Q: The target is a nucleotidyltransferase family protein from an unclassified Oleiphilus.
Target sequence: MPVRPTFKGQPFGLSPDYVQVIAGIVYAVPSVEKAVIFGSRVKGNFHKGSDVDIALYGDLDYSTVSHIQYQLNEETKIPLFFDVVAYSLLENDALKEHIDRVGQLVPGQNS
Starting nanobody, numbered sequentially: DVQLQASGGGSVQAGGSLRLSCVASQNISRFDFLGWYRQVPGSQRERVALIFGDLSDYAGSVEGRFTISRDNAKNSIYLQMNNLKPEDSAVYYCRAADDDSYWGQGTQVTVSS

Predicted complex (target, then binder):
Amino acid sequence: MPVRPTFKGQPFGLSPDYVQVIAGIVYAVPSVEKAVIFGSRVKGNFHKGSDVDIALYGDLDYSTVSHIQYQLNEETKIPLFFDVVAYSLLENDALKEHIDRVGQLVPGQNS
Amino acid sequence: DVQLQASGGGSVQAGGSLRLSCVASQNISRFDFLGWYRQVPGSQRERVALIFGDLSDYAGSVEGRFTISRDNAKNSIYLQMNNLKPEDSAVYYCRAADDDSYWGQGTQVTVSS
Repeated sequence: MPVRPTFKGQPFGLSPDYVQVIAGIVYAVPSVEKAVIFGSRVKGNFHKGSDVDIALYGDLDYSTVSHIQYQLNEETKIPLFFDVVAYSLLENDALKEHIDRVGQLVPGQNS
Repeated sequence: DVQLQASGGGSVQAGGSLRLSCVASQNISRFDFLGWYRQVPGSQRERVALIFGDLSDYAGSVEGRFTISRDNAKNSIYLQMNNLKPEDSAVYYCRAADDDSYWGQGTQVTVSS
């Protein structure tokens, strides 16, 4: 498993149940090749209520990304804000390089 | 603790322009990520623009109409919104992030047909 920061003994400060729900939503979309968490939750000085920044790799359009984000924010019991980006739709090379460097894999279901 | 104060919202006719401002209580050069988001009641908060490093990125629905910028000397983040449409009506929030994420309180934009 990739090394990732923890908060109170949990990866990203997220319970295994939350990680499983996230994985179930993002990997249900066939065009998602992988999903990574980046931002404060991978830097080790986040707090329990910190936003969850997710990057999706794959050939995605804006409507698919918006729907995935809607599911994460509105159709789960996870009381956090999810900000979802599609790597392929970013034109900001500095952000893409950052995501590539620091992003930590959301494991697939049954992984 | 970092505080962000958003302002510049208001009512405008379709086709009009507004400039949103967000003033930070600390030097904004410390932040890796600067962004503007919007939220319509009953919907999710969505990102419309970001700066990371020296580069900007935009949601497809606002590309070519909105411009994000910053002024380090004034500790300010701006969103210039041109050719506004009724679907741009929302509460707009600024965000600044480094190891933590900080949000402004929001400013209402209302675009009439």

A: Every structure and binding effect here is computed, not measured.

Q: Binder F52, in CDR2, rests against target A94, L95 and H98, and its backbone hydrogen-bonds to N92. Binder D100, in CDR3, grazes the target around H47. Would F52Y with D100Y tighten or loosen the predicted grip?

A: Loosen it. No reliable pose emerges, and either substitution could be responsible.

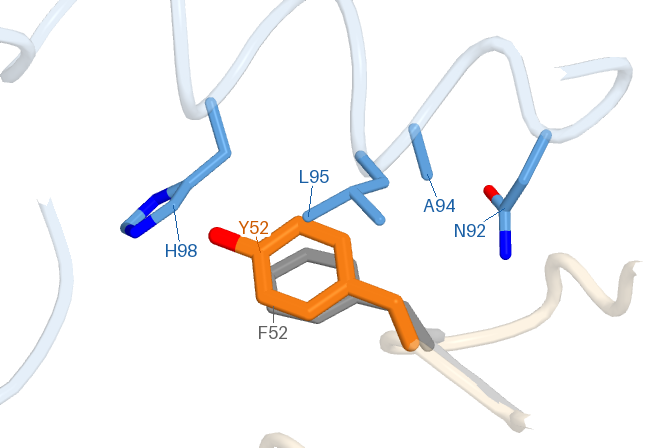
F52Y, overlaid on the parent's pose, near target N92, A94, L95 and H98, with the old side chain gray, the new orange and target residues blue. Dashes in these pictures mark polar contacts in a single prediction; the text counts only contacts that most of the models share.

Q: Binder D32, in CDR1, forms a salt bridge with target K43, and binder S101 hydrogen-bonds to target D51. Does the D32Q, S101R variant retain less affinity than the parent sequence?

A: Yes, less is predicted, and its placement is uncertain. Glutamine gives up the charge pairing and arginine may be too bulky, but their effects can't be separated.

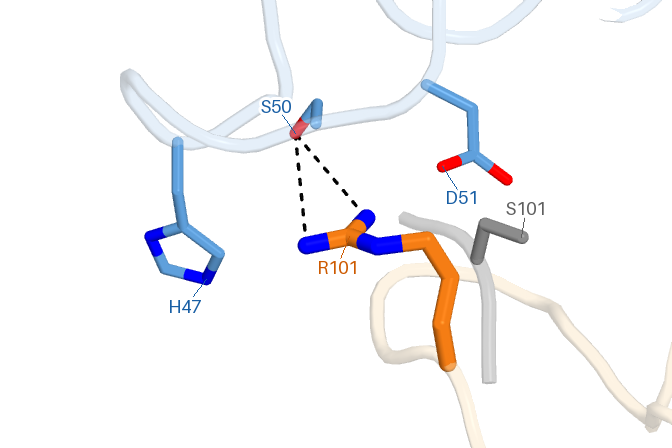
S101R beside target H47, S50 and D51.

Q: Binder L50 leans on target L95. Suppose L50A were present. Would this be a poorer binder?

A: Yes, a poorer one in the model, with no dependable pose. Alanine probably leaves a gap in this parent's hydrophobic packing.

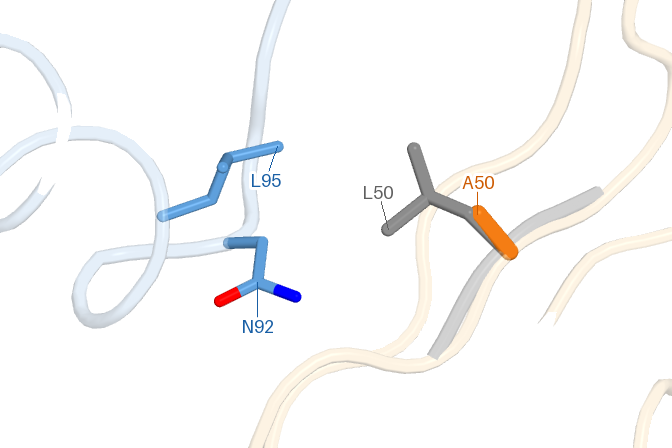
L50A, overlaid on the parent's pose, near target N92 and L95.

Q: Binder I51 brushes target N92, F52 covers the target's A94, L95 and H98 patch, and binder A59 has no consistent contact. Would I51H, F52K and A59L tighten or loosen the hold?

A: Loosen it, by prediction, leaving the pose unresolved. Lysine on a largely nonpolar patch is one suspect among three.

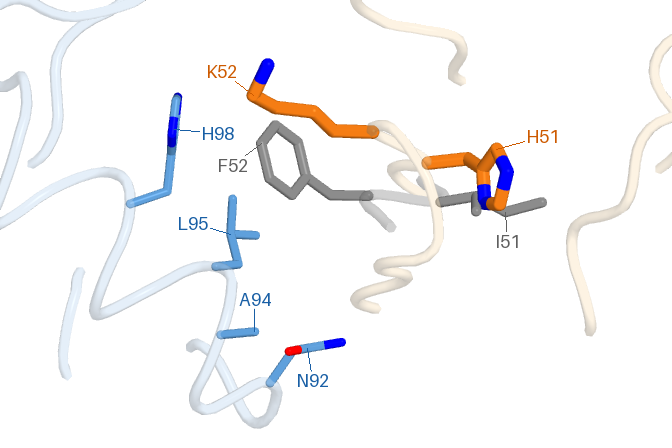
F52K and I51H near target N92, A94, L95 and H98.

Q: Binder L55 touches target N92 and bonds to it through the backbone. Binder R95 forms salt bridges with target D51, D53 and D83. Does a variant with L55F, R95Y and F52Y on that patch retain less affinity?

A: Yes, it is expected to, and no clear pose appears. Removing a positive charge from an acidic cluster could be costly, though nothing isolates that change.

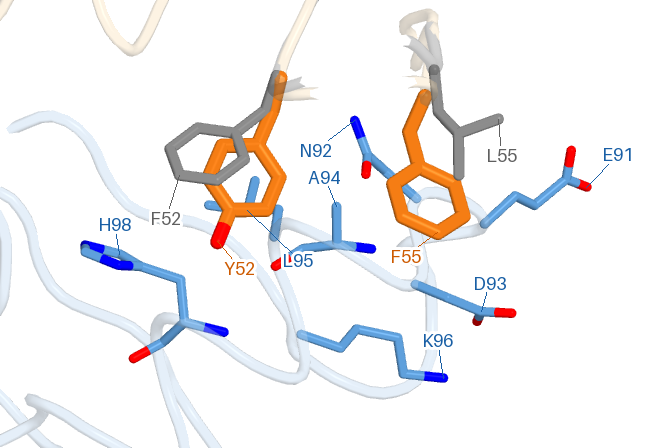
F52Y and L55F, overlaid on the parent's pose, near target N92, A94, L95 and H98.

Q: Suppose F52N alone replaced the ring lying on that patch. Would binding be poorer?

A: Yes, poorer as computed, with no trustworthy pose. Small, polar asparagine presumably can't cover the surface as an aromatic ring does.

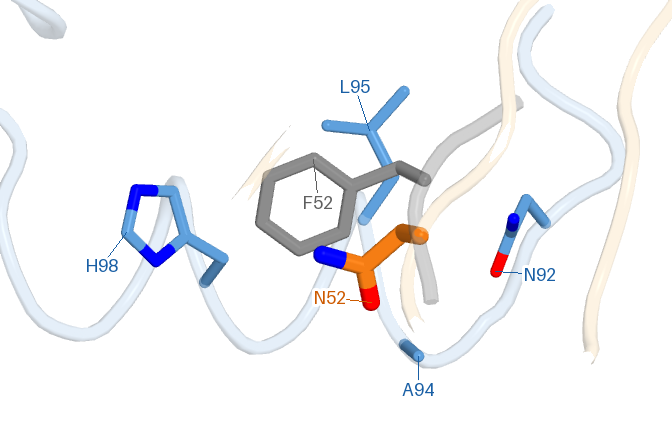
F52N facing target N92, A94, L95 and H98.

Q: Would L50F, L55R and R95Y, at the binder's contacts with target L95, N92 and the aspartate cluster respectively, tighten or loosen the grip?

A: Loosen it, the model says, without settling on a pose. R95's charge is again gone, but the CDR2 substitutions could also contribute.

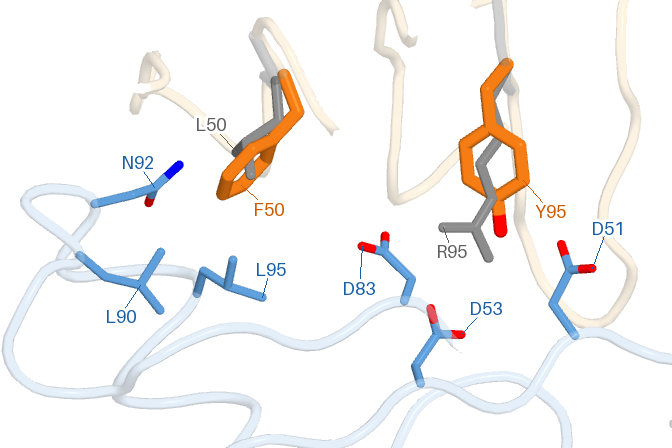
R95Y and L50F, overlaid on the parent's pose, with target D51, D53, D83 and L95.

Q: Binder D98, in CDR3, hydrogen-bonds to target K43 through its backbone. Does the D98Y variant retain less affinity?

A: No, it is predicted to hold more, and it becomes the parent sequence. The backbone bond survives, and binder D100 gains a hydrogen bond to target S50. Binder D99 loses its salt bridge to K43, and binder W103 its packing against target D51. The acidic loop may settle better with one less charge, but the contacts don't clearly explain the gain.

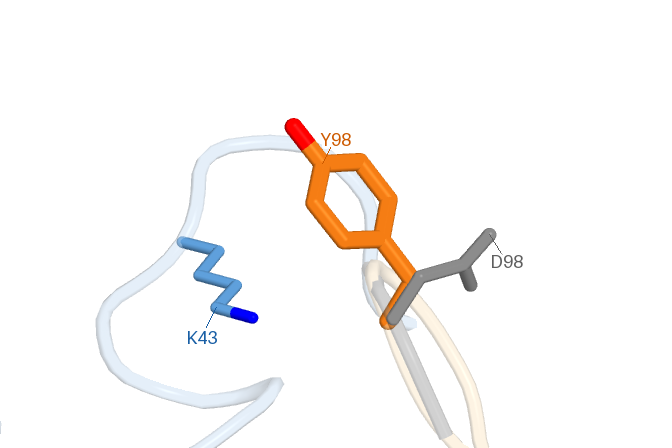
D98Y beside target K43.

Q: Binder D100 now hydrogen-bonds to target H47 and S50, while F52 keeps its patch. Suppose F52Y and D100R were present. Would this be a poorer binder?

A: Yes, far poorer by prediction, with no credible pose. Arginine probably can't reproduce the short aspartate's bonds, though it isn't tested alone.

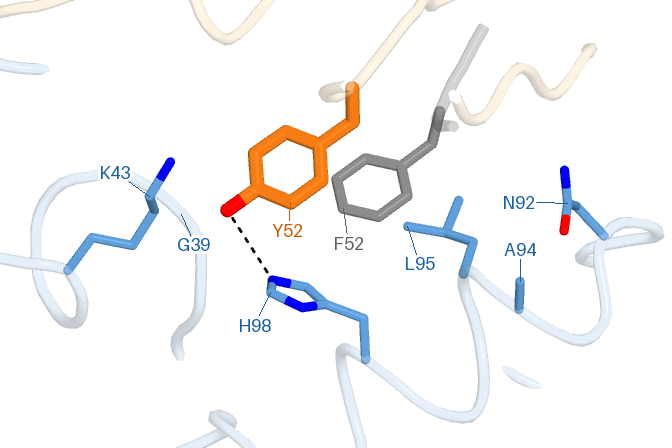
F52Y near target N92, A94, L95 and H98.

Q: Binder D57, in CDR2, sits against target L90 and N92 and hydrogen-bonds to the backbone of E91 and N92. Would D57Y tighten or loosen the grip?

A: Loosen it greatly, as modelled, and the pose becomes uncertain. This target loop likely needs a compact hydrogen-bond acceptor.

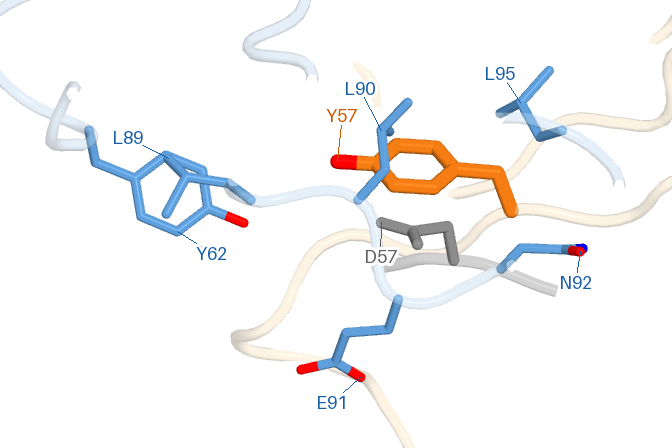
D57Y beside target L90, E91 and N92.

Q: Does the S101G variant, changing the serine that bonds to target D51, retain less affinity?

A: Yes, much less is predicted, with no reliable pose. Glycine removes the hydroxyl and may make CDR3 too flexible.

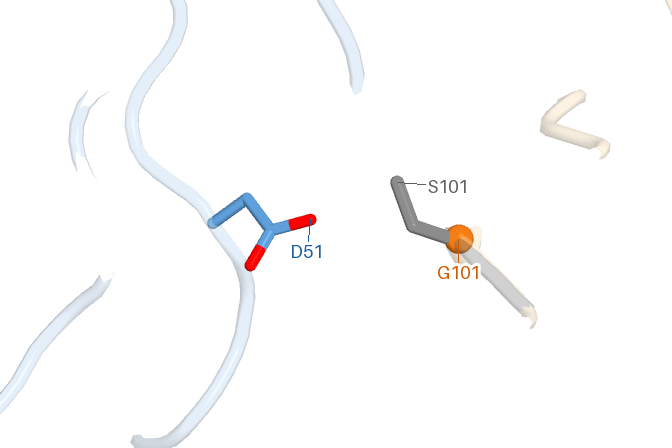
S101G, overlaid on the parent's pose, near target D51.

Q: Binder G53 has no regular contact, L55 bonds to target N92 through its backbone, and binder S56 skims N92. Suppose G53K, L55G and S56A were present. Would binding be poorer?

A: No, far better in the prediction, and all three enter the parent sequence. G55 keeps the backbone bond, A56 still skims N92, and K53 grazes target A94. Binder F33 now packs against target F38 and L95, while L50 leaves L95, and binder R47 gains a hydrogen bond to target V84's backbone. A reshaped CDR2 may let the whole face seat better, but no single substitution can be credited.

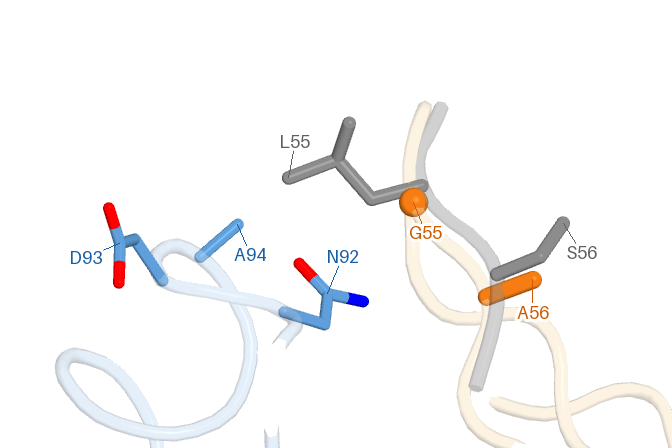
L55G and S56A near target N92, D93 and A94.

Q: Binder F52 still touches target N92, A94, L95 and H98. Would F52Y alone tighten or loosen the grip?

A: Neither, likely: the prediction is about the same, so the parent sequence keeps F52. Tyrosine preserves the contacts and adds a hydrogen bond to H98, without evident benefit. This points to its companion substitutions in the earlier losses, although those variants had different parents.

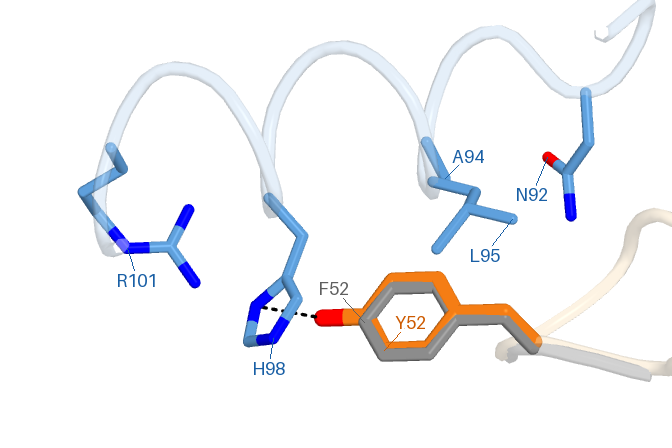
F52Y against target N92, A94, L95 and H98.

Q: Binder R30, in CDR1, and A97, in CDR3, make no lasting target contact. Does the R30G, A97S variant retain less affinity?

A: No, it holds more as computed, and both join the parent sequence. Neither new residue makes a steady contact, so the interface doesn't explain the gain. Loop shape might.

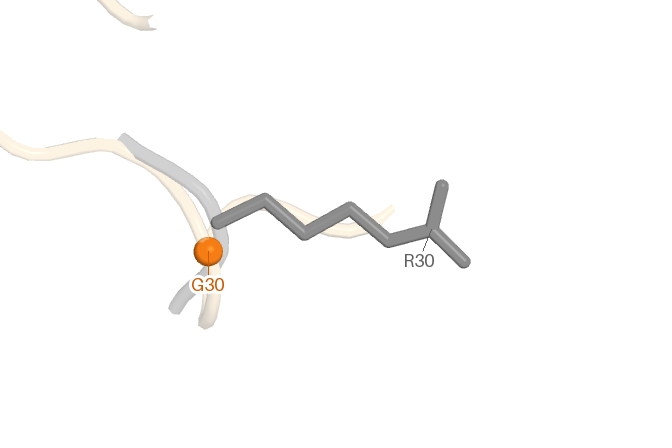
R30G, with no target residue close enough to draw.

Q: Binder D32 pairs with target K43, while binder A56 and S101 only brush target N92 and D51 respectively. Suppose D32L, A56I and S101M were present. Would this be a poorer binder?

A: Yes, a much poorer one is expected, with no convincing pose. Losing the salt bridge or crowding the two small positions could each account for it.

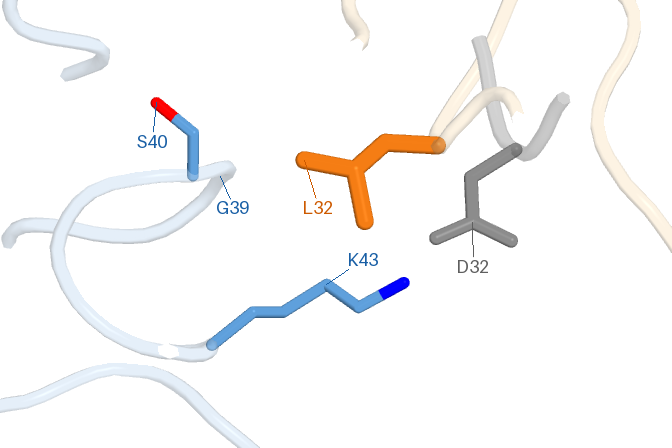
D32L near target G39, S40 and K43.

Q: Binder D57 still bonds to the backbone of target E91 and N92. Would D57I tighten or loosen the grip?

A: Loosen it sharply, by prediction. Isoleucine only grazes target L90, E91, N92 and L95, and binder R47 loses its contacts with target V84 and V85. As with tyrosine, the likely cost is the carboxylate's hydrogen bonds.

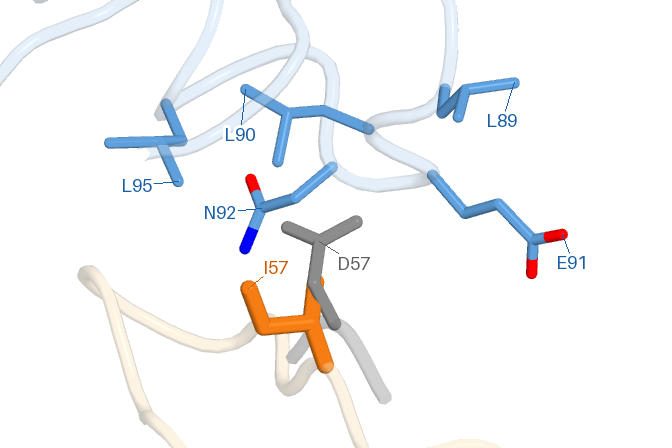
D57I near target L90, E91, N92 and L95.

Q: Which design comes out best overall?

A: The one carrying R30G, G53K, L55G, S56A, A97S and D98Y. It is predicted to bind far better than the start, with a confidently modelled interface.
Final sequence: DVQLQASGGGSVQAGGSLRLSCVASQNISGFDFLGWYRQVPGSQRERVALIFKDGADYAGSVEGRFTISRDNAKNSIYLQMNNLKPEDSAVYYCRASYDDSYWGQGTQVTVSS

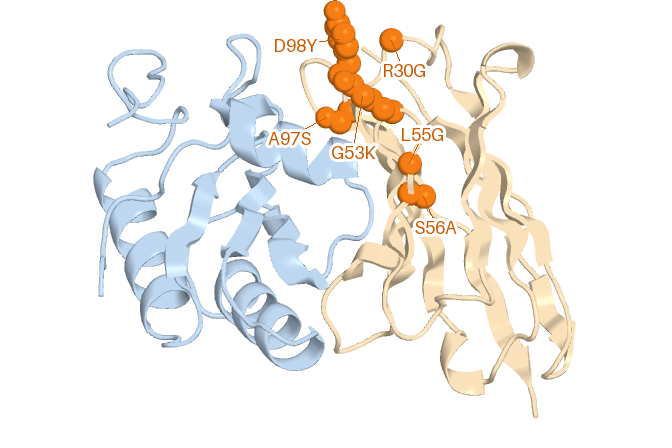
The final complex, target pale blue and binder pale orange, with side chains that differ from the start as orange spheres.

Q: What does this target want from a binder?

A: The predictions favor an aromatic ring at binder position 52 on target A94, L95 and H98, and aspartate at 57 for the E91 and N92 backbone. They also favor keeping binder D32 opposite target K43, R95 at the aspartate cluster, and D100 by target H47 and S50, though these were changed only in combination.

The binder's framework carries contacts that were never varied: Y37 and R47 at target D83, Q44 along the helix at target S66, Q69 and Y70, and Y37, R45 and W103 on target F81.

Modelled gains come with tyrosine at binder 98, the K53, G55 and A56 set, and the G30 and S97 pair, all at positions with backbone, light or no contact. The predictions disfavor a small polar residue at 52, hydrophobic replacements at 57, glycine at 101 and, at least in the starting design, trimming L50 to alanine.